# Changing a nanobody against a Paenibacillus transporter

Target, a transporter from Paenibacillus (possibly one domain of it): MSYMYPTPHFGPPPGHPSPPHGHHLPPVFPPPHFEPPIPAHFVNPRAISHCLFRNTFVWLNNGNRFWFFPTSVGFATVSGFWWTGRFWLVFVLPLREIRSFTCF

Starting nanobody, numbered sequentially along the chain: QVQLVESGGGLVQAGGSLRLSCVVSGSVSSLSVTGWYRQAPGKQRELVAAINFQGFTYYVDSVKGRFTISKDNAKKTVYLQMNSLKPEDTADYFCNLLQFRRGLEEVWGQGTQVTVSS

Co-folded model of the target and the binder:
Amino acid sequence: MSYMYPTPHFGPPPGHPSPPHGHHLPPVFPPPHFEPPIPAHFVNPRAISHCLFRNTFVWLNNGNRFWFFPTSVGFATVSGFWWTGRFWLVFVLPLREIRSFTCF
Amino acid sequence: QVQLVESGGGLVQAGGSLRLSCVVSGSVSSLSVTGWYRQAPGKQRELVAAINFQGFTYYVDSVKGRFTISKDNAKKTVYLQMNSLKPEDTADYFCNLLQFRRGLEEVWGQGTQVTVSS
Repeated sequence: MSYMYPTPHFGPPPGHPSPPHGHHLPPVFPPPHFEPPIPAHFVNPRAISHCLFRNTFVWLNNGNRFWFFPTSVGFATVSGFWWTGRFWLVFVLPLREIRSFTCF
Repeated sequence: QVQLVESGGGLVQAGGSLRLSCVVSGSVSSLSVTGWYRQAPGKQRELVAAINFQGFTYYVDSVKGRFTISKDNAKKTVYLQMNSLKPEDTADYFCNLLQFRRGLEEVWGQGTQVTVSS
């Protein structure tokens, strides 16, 4: 079996959404393998700005929970990378949807 | 229960194009990512492209600029447009759904064969 030449890289195809703050790269390593306990006290969602560029575990009001890597906080959203279980993917998370978080 | 049905595979000459479709039936979480994987004979299954519910995309380097993933929410369909096809793109192509409800859930389609002749 012969190895084929790699194709040249091209930028993202036209028409897909621009990544938030397109100069940020995802983390090199996967997040921690554990799921932390949810904090017992109220957590103001805007305090996620203290977790920028840190592995942050997020609980949403709808019961979803996941590792996130925040890169910026806007007026009503936090932008960053969501761990899909296999790779980091750009994700824009509304602050009002955050029940709690803890960063490391 | 979610099901994924792929279609659009076939035989095509090198340099040609195909569009794969993945029809998603059932209830899908808003926190989800749909992707295309491929597996050539004797090789491991590898990610090709992915799109999340917000429309953000990911591509492996070997297909950037040639393949485009997109979705039509009204038809519950995710597409893979494959242009400038090469013999090394020959594989079974599988649609995949990753979704978060209380944890990671994964669903696979049955696959559609793509054969690129020189």

All structures and binding effects here are computed predictions, not measurements.

## CDR2, CDR3 and the target's T84–F87 loop

Round 1 is F53R+L98D. Binder F53, in CDR2, rests against target F91, and L98, in CDR3, grazes target T84 and R86. As a variant of the starting design, the first reference, F53R+L98D is predicted to be a weaker binder. It has no reliable bound pose. Trading hydrophobic side chains for charges may be costly, but the two effects cannot be separated. The reference stays.

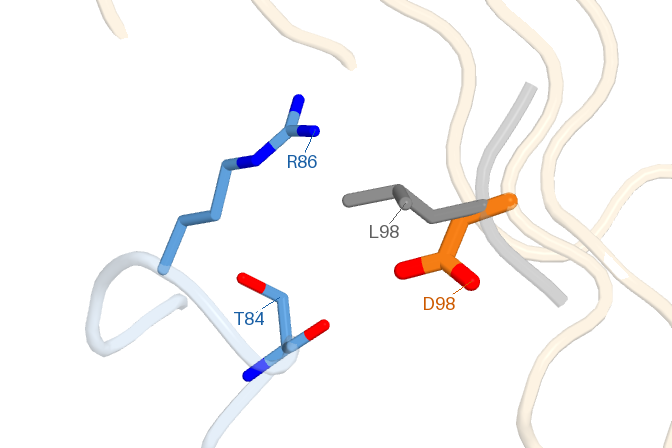
L98D laid onto the earlier pose near target T84 and R86, with the old side chain gray, the new one orange and target residues blue. The close-ups each come from a single predicted structure, whose polar contacts are dashed; a bond that most other predictions lack is treated as absent in the text.

Round 2 is L104R, at a CDR3 leucine that only brushes target T84 and G85. Computed for L104R: much tighter binding to the target. This becomes the reference. The pose shifts, and binder L98 gains contact with target T84 while F100 loses it. R104 lies near target R86, a like charge, so the contacts do not readily explain the gain.

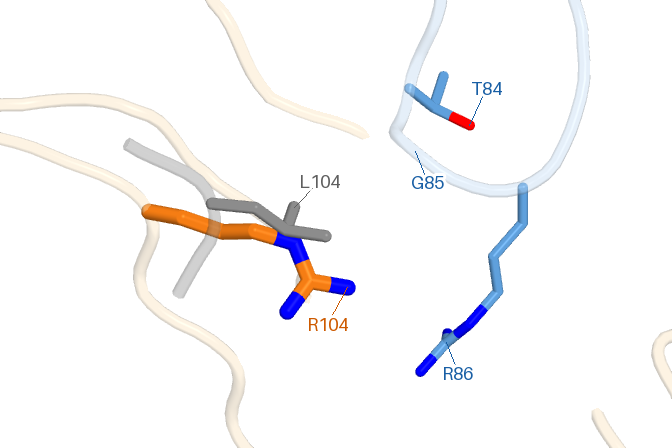
L104R beside target T84, G85 and R86.

Round 3 is Y58L+L98D. Binder Y58, in CDR2, lies against target F87, and L98 against target T84. Applied to the reference, the pair disfavors predicted binding and is dropped. In a shifted pose, L58 still meets F87, but D98 only skims target T84 and R86. Binder F53 and F100 regain target F91 and T84, respectively. Losing an aromatic ring or partly burying a carboxylate could each be responsible.

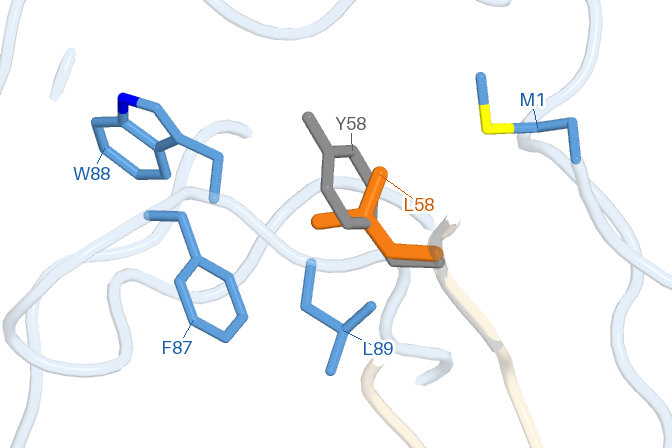
Y58L near target F87, W88 and L89, with the old binder laid onto the new pose.

## The CDRs around target W82 and L89

Round 4 is T34I+N52S. Binder T34, in CDR1, has no stable partner, while N52, in CDR2, touches target L89 and hydrogen-bonds to the backbone of target V90. When it comes to T34I+N52S, modelled binding gets better, and both changes are carried forward. S52 keeps L89 but gives up the hydrogen bond. As the pose moves, binder I34, V24 and V28 gather against target F10, and F53 meets target H9. Added nonpolar contact may outweigh the lost bond, though neither change is tested alone.

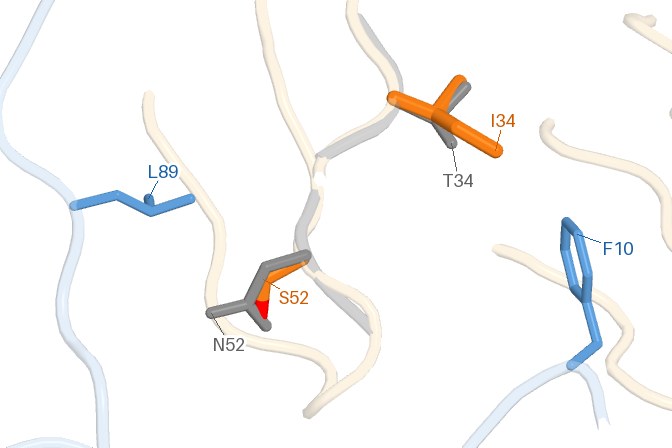
N52S and T34I with target F10 and L89, the old binder laid onto the new pose.

Round 5 is S32Y+F100W. Binder S32 grazes target W82. Binder F100 sits against target W82 and T84, and its backbone hydrogen-bonds to target N64. The S32Y+F100W change helps predicted binding and gives the new reference.

Y32 still only grazes W82, and W100 keeps W82 and T84 without the backbone bond. In the adjusted pose, binder F53 reaches target W82 and F91, and R104 hydrogen-bonds to the backbone of target T84. Binder V24 and V28 leave target F10, and V33 leaves T84. The larger rings may seat the loops better around W82, but the credit belongs to the pair.

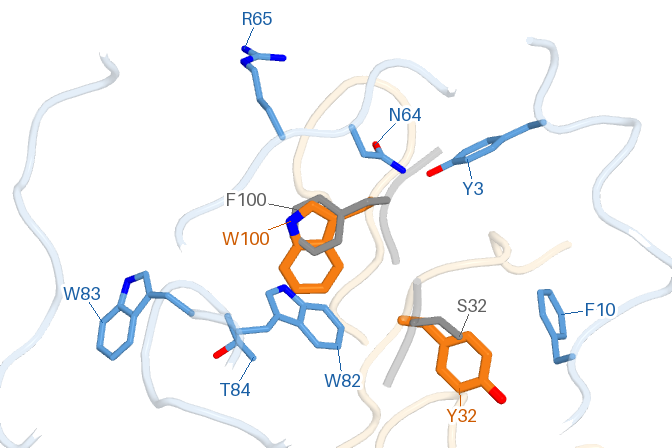
F100W and S32Y among target residues including N64, W82 and T84.

Round 6 is S29V+A50V. Binder S29 makes no lasting contact, and A50 sits against target F87. As a variant of the reference, S29V+A50V is a far weaker binder in the prediction and is dropped. The pose shifts, leaving V50 only lightly touching target F87 and L89. Binder V29 and S30 engage target N62, while L31 abandons target N64, F66 and W82 for E97. Pulling L31 from its aromatic partners is a likely cost, whichever change drives it.

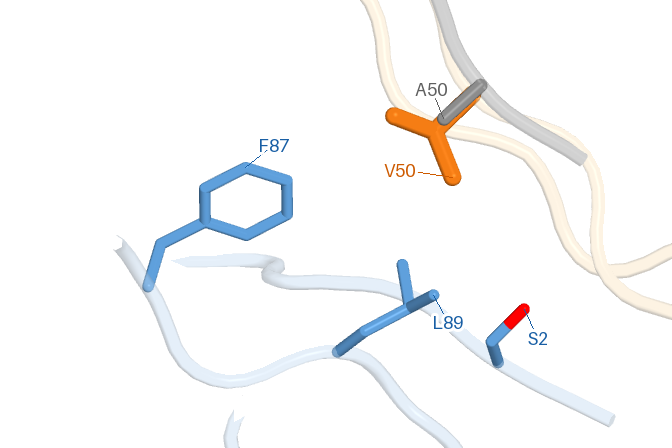
A50V near target F87 and L89, with the old binder laid onto the new pose.

Round 7 is V33I+N96G. Binder V33 nestles against target W82 and L89, and N96 skims target R86. Computed for V33I+N96G: much weaker binding, so neither is kept. I33 holds both partners and adds target T84, and binder V24, I34 and N73 meet target F10. However, framework Y37 loses its hydrogen bond to target R86. Glycine may loosen the base of CDR3, or isoleucine may crowd its site. Either way, added contacts do not guarantee a gain.

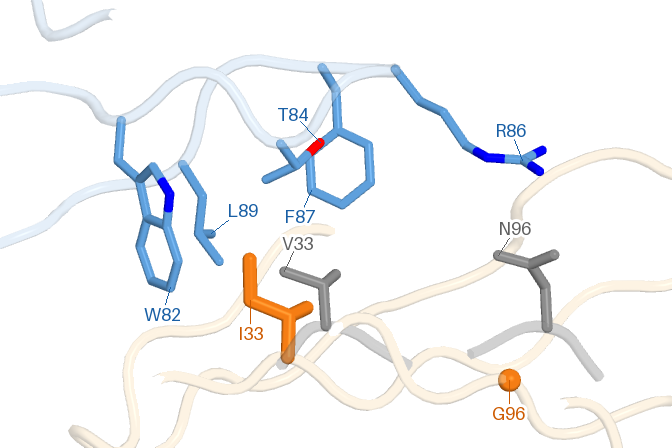
V33I and N96G with target W82, T84, R86, F87 and L89.

## Around target N64 and F91

Round 8 is R101D, at a CDR3 arginine in glancing contact with target N64. Applied to the reference, R101D is predicted to be roughly binding-neutral and is not adopted. The pose shifts, yet D101 touches N64 just as lightly. Tolerance of a charge reversal suggests that this side chain faces mostly solvent.

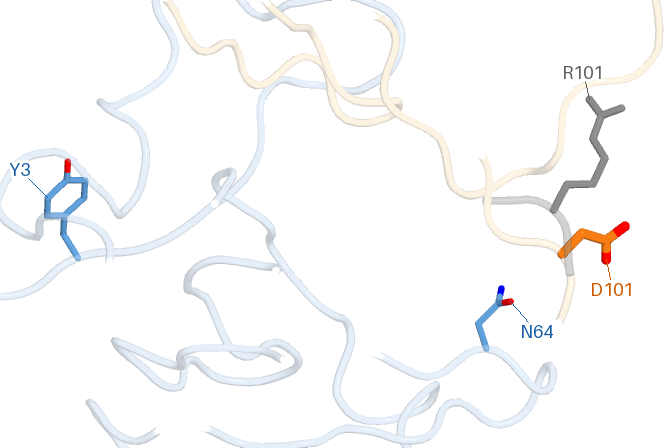
R101D near target Y3 and N64.

Round 9 is F53T+R101T. Binder F53 lies against target W82 and F91, and R101 brushes target N64. With F53T+R101T, computed binding gets worse, and the reference stands. In a shifted pose, T53 has no stable partner and T101 only skims target N62, G63 and N64. Since position 101 tolerates aspartate, the missing ring at 53 is the likelier cause.

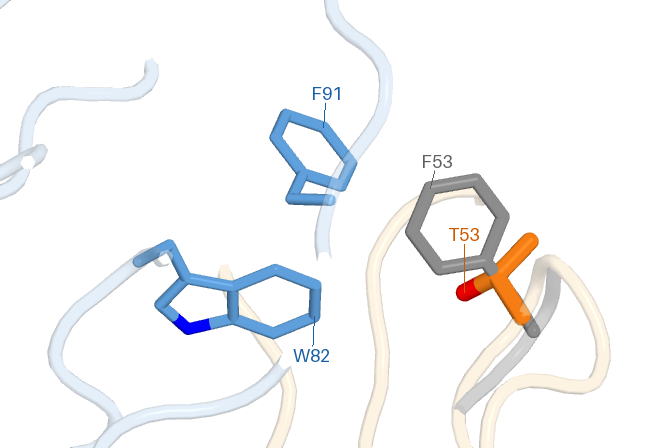
F53T with target W82 and F91.

Round 10 is S30H+L31M. Binder S30 has no regular partner, whereas L31 is tucked among target N64, F66, W82 and F91. The change is about neutral for predicted binding and is not kept. H30 stays free, M31 retains the aromatic partners but not N64, and binder S52 gains target W82. Methionine, flexible and hydrophobic, can plausibly do leucine's job here.

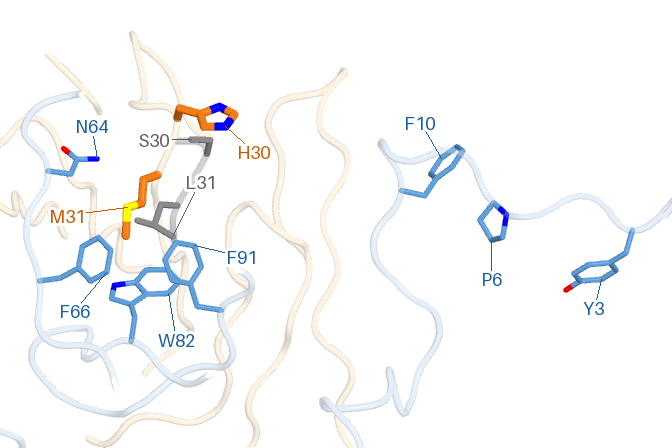
L31M and S30H with target residues including N64, F66, W82 and F91.

Round 11 is A50F+Q54Y. Binder A50 touches target F87, while Q54 leans on target F91 and hydrogen-bonds to the backbone of target V92. This variant of the reference is predicted to be a much weaker binder and is discarded. No dependable pose emerges. Phenylalanine may not fit alanine's space, and tyrosine may be unable to reproduce glutamine's hydrogen bond.

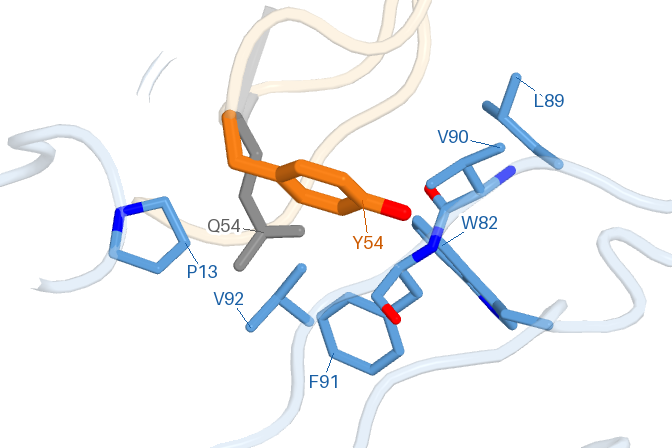
Q54Y laid onto the earlier pose, near target V90, F91 and V92.

Round 12 is R101M, again at the binder arginine that grazes target N64. Computed for R101M: essentially unaltered binding, so arginine stays. M101 makes the same faint contact. Positive, negative and nonpolar side chains fare alike, as expected of a position on the rim.

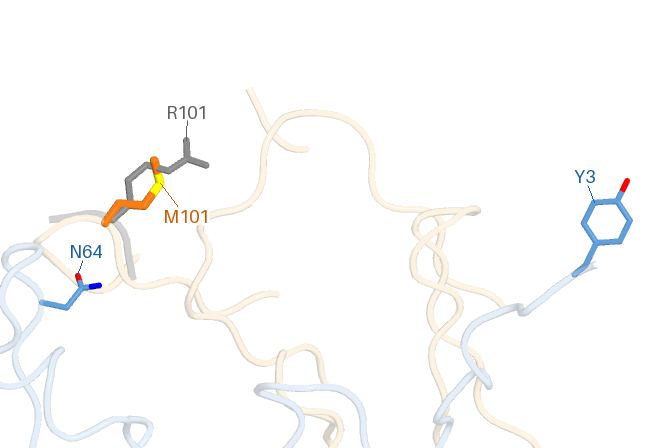
R101M beside target Y3 and N64.

## Along target F87–V92 and the neighboring loops

Round 13 is Y32L+Y58F. Binder Y32 lightly touches target W82, and Y58 rests on target F87. Applied to the reference, the pair disfavors modelled binding and is set aside. F58 keeps F87. The binder gains contacts near the target's N-terminus: L32 and V24 meet target F10, S30 meets target Y3, and V28 forms a backbone-to-backbone hydrogen bond with target T7. Meanwhile binder F53 loses target W82 and F91. This looks like a poor trade, although the missing hydroxyl at 58 could also matter.

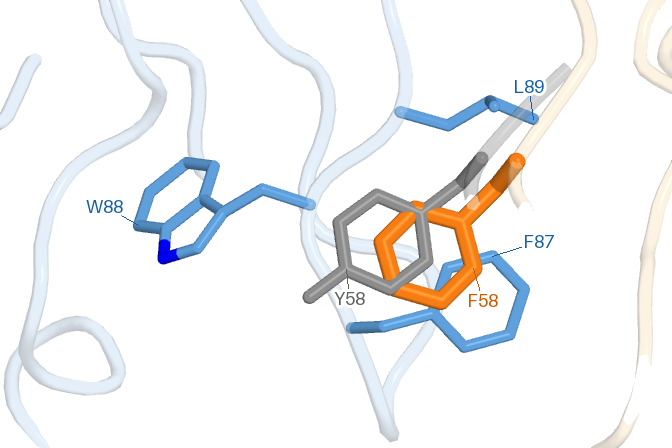
Y58F with target F87, W88 and L89.

Round 14 is F56Y+R102G. Binder F56 covers target V90 and V92, and R102 brushes target N64. When it comes to this pair, predicted binding stays about where it was, and the reference is retained. Y56 covers the same valines. The backbone of G102 hydrogen-bonds to target N64 and to the backbone of target R65, and binder W100 reaches target F66. The cost of ordering a more flexible loop may offset these gains.

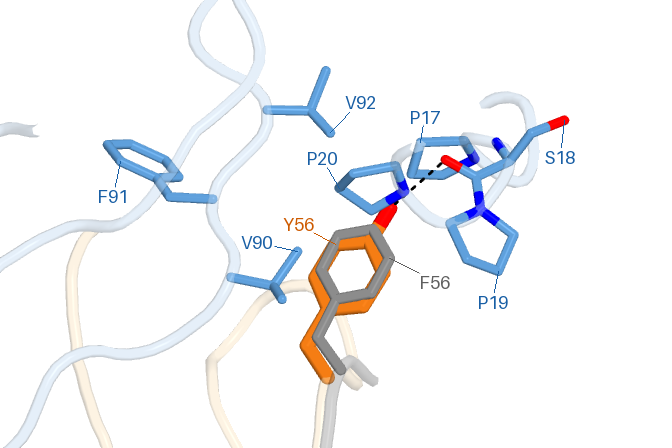
F56Y with target P17 through P20 and V90 through V92.

## CDR3, CDR1 and the target's aromatic face

Round 15 is L98P. In the current reference, binder L98 only skims target T84 and R86. The L98P change severely hurts predicted binding and is rejected. The variant cannot be placed reliably on the target. Proline removes a backbone NH and restricts backbone angles, so it probably distorts the base of CDR3 even though the leucine contributes little direct contact.

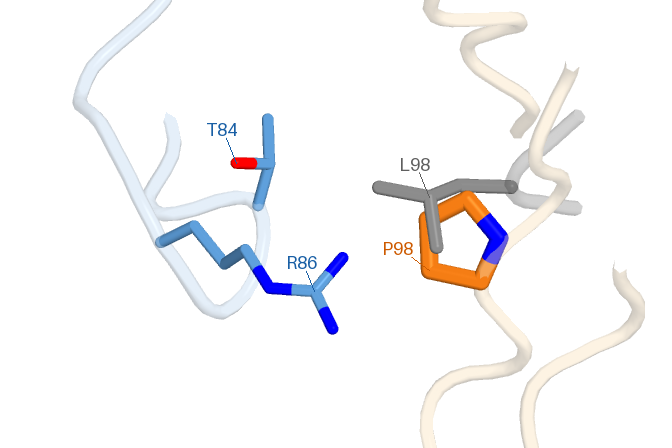
L98P near target T84 and R86.

Round 16 is L31D, at the CDR1 leucine surrounded by target N64, F66, W82 and F91. As a variant of the reference, L31D is computed to be a far weaker binder, and leucine stays. D31 hydrogen-bonds to N64 but loses the aromatic contacts. A short, charged side chain is costly to strip of water, which likely explains why this site accepts leucine or methionine but not aspartate.

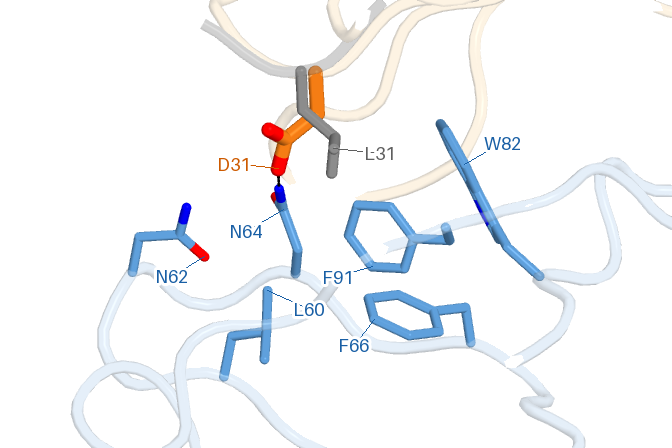
L31D among target L60, N62, N64, F66, W82 and F91.

Round 17 is V33F+R104L. Binder V33 contacts target W82 and L89, and R104 hydrogen-bonds to the backbone of target T84. Computed for V33F+R104L: much weaker binding, and neither is carried forward. There is no trustworthy pose to inspect. R104L undoes the favorable change of round 2, and phenylalanine may also overfill position 33.

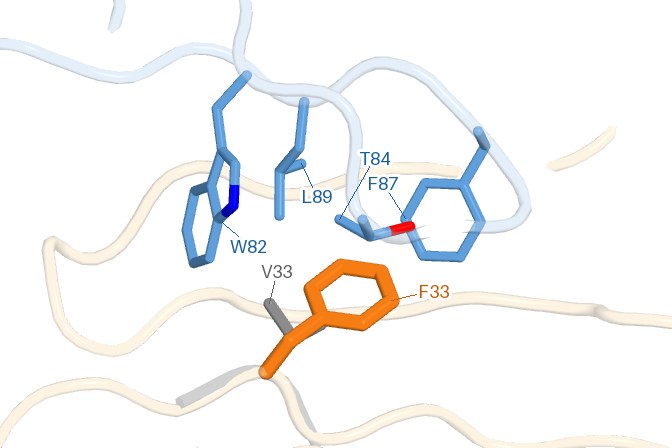
V33F laid onto the earlier pose, with target W82, T84, F87 and L89.

Round 18 is F56Y+W100F. Binder F56 lies across target V90 and V92, and W100 against target W82 and T84. Applied to the reference, the pair disfavors predicted binding and is dropped. Both new rings keep those partners, and the F100 backbone hydrogen-bonds to target N64. The pose shifts, however, and binder R104 exchanges its bond to the T84 backbone for contact with target G85. F56Y is tolerated in round 14, which points toward W100F, though R102G could be masking a cost there.

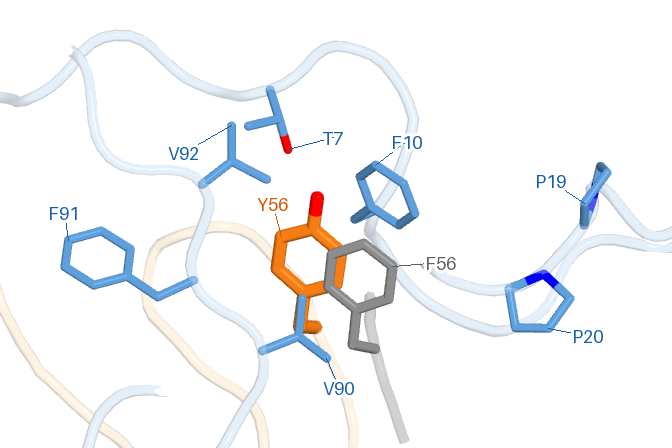
F56Y with target residues including V90, F91 and V92.

## The whole interface

The best design is the reference from round 5, S32Y+T34I+N52S+F100W+L104R. It is predicted to bind far better than the start, and its interface is modelled with confidence.

Its sequence: QVQLVESGGGLVQAGGSLRLSCVVSGSVSSLYVIGWYRQAPGKQRELVAAISFQGFTYYVDSVKGRFTISKDNAKKTVYLQMNSLKPEDTADYFCNLLQWRRGREEVWGQGTQVTVSS

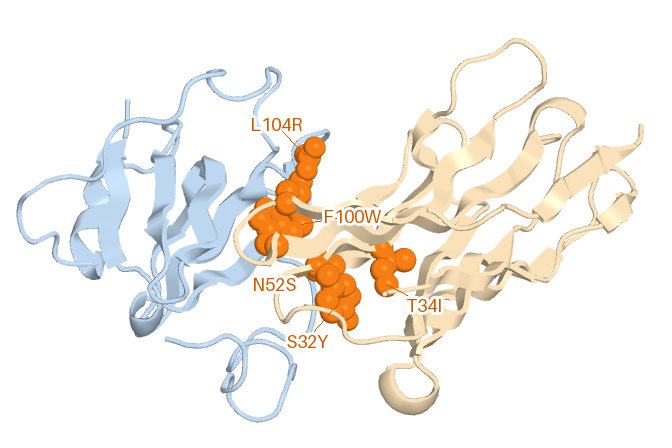
The whole final complex, with the target pale blue, the binder pale orange and side chains that differ from the start as orange spheres.

The predictions favor a binder that covers the target's F66, W82, L89 and F91 with hydrophobic side chains: leucine or methionine at 31, a compact valine at 33, and aromatic rings at 53 and 100, with tryptophan apparently preferred at 100. Binder L47, a small A50 and Y58 surround target F87, S52 touches target L89, and phenylalanine or possibly tyrosine at 56 covers target V90 and V92.

Polar contacts border this patch. Binder Q54 bonds to the backbone of target V92, and R104 to that of target T84. Arginine at 104 is the only gain isolated by a single change, so I34 with S52, and Y32 with W100, are best kept as pairs. Binder Y37 and E106 hold target R86 through a hydrogen bond and a salt bridge, though neither is varied. Binder position 101 accepts very different side chains.

The predictions argue most directly against aspartate at binder position 31 and proline at 98. Paired changes also caution against extra bulk at 33 or 50, aspartate at 98, glycine at 96, tyrosine at 54 and loss of the ring at 53. They give no reason to pursue contacts with the target's N-terminal stretch at the expense of those on its W82, F91 and R86.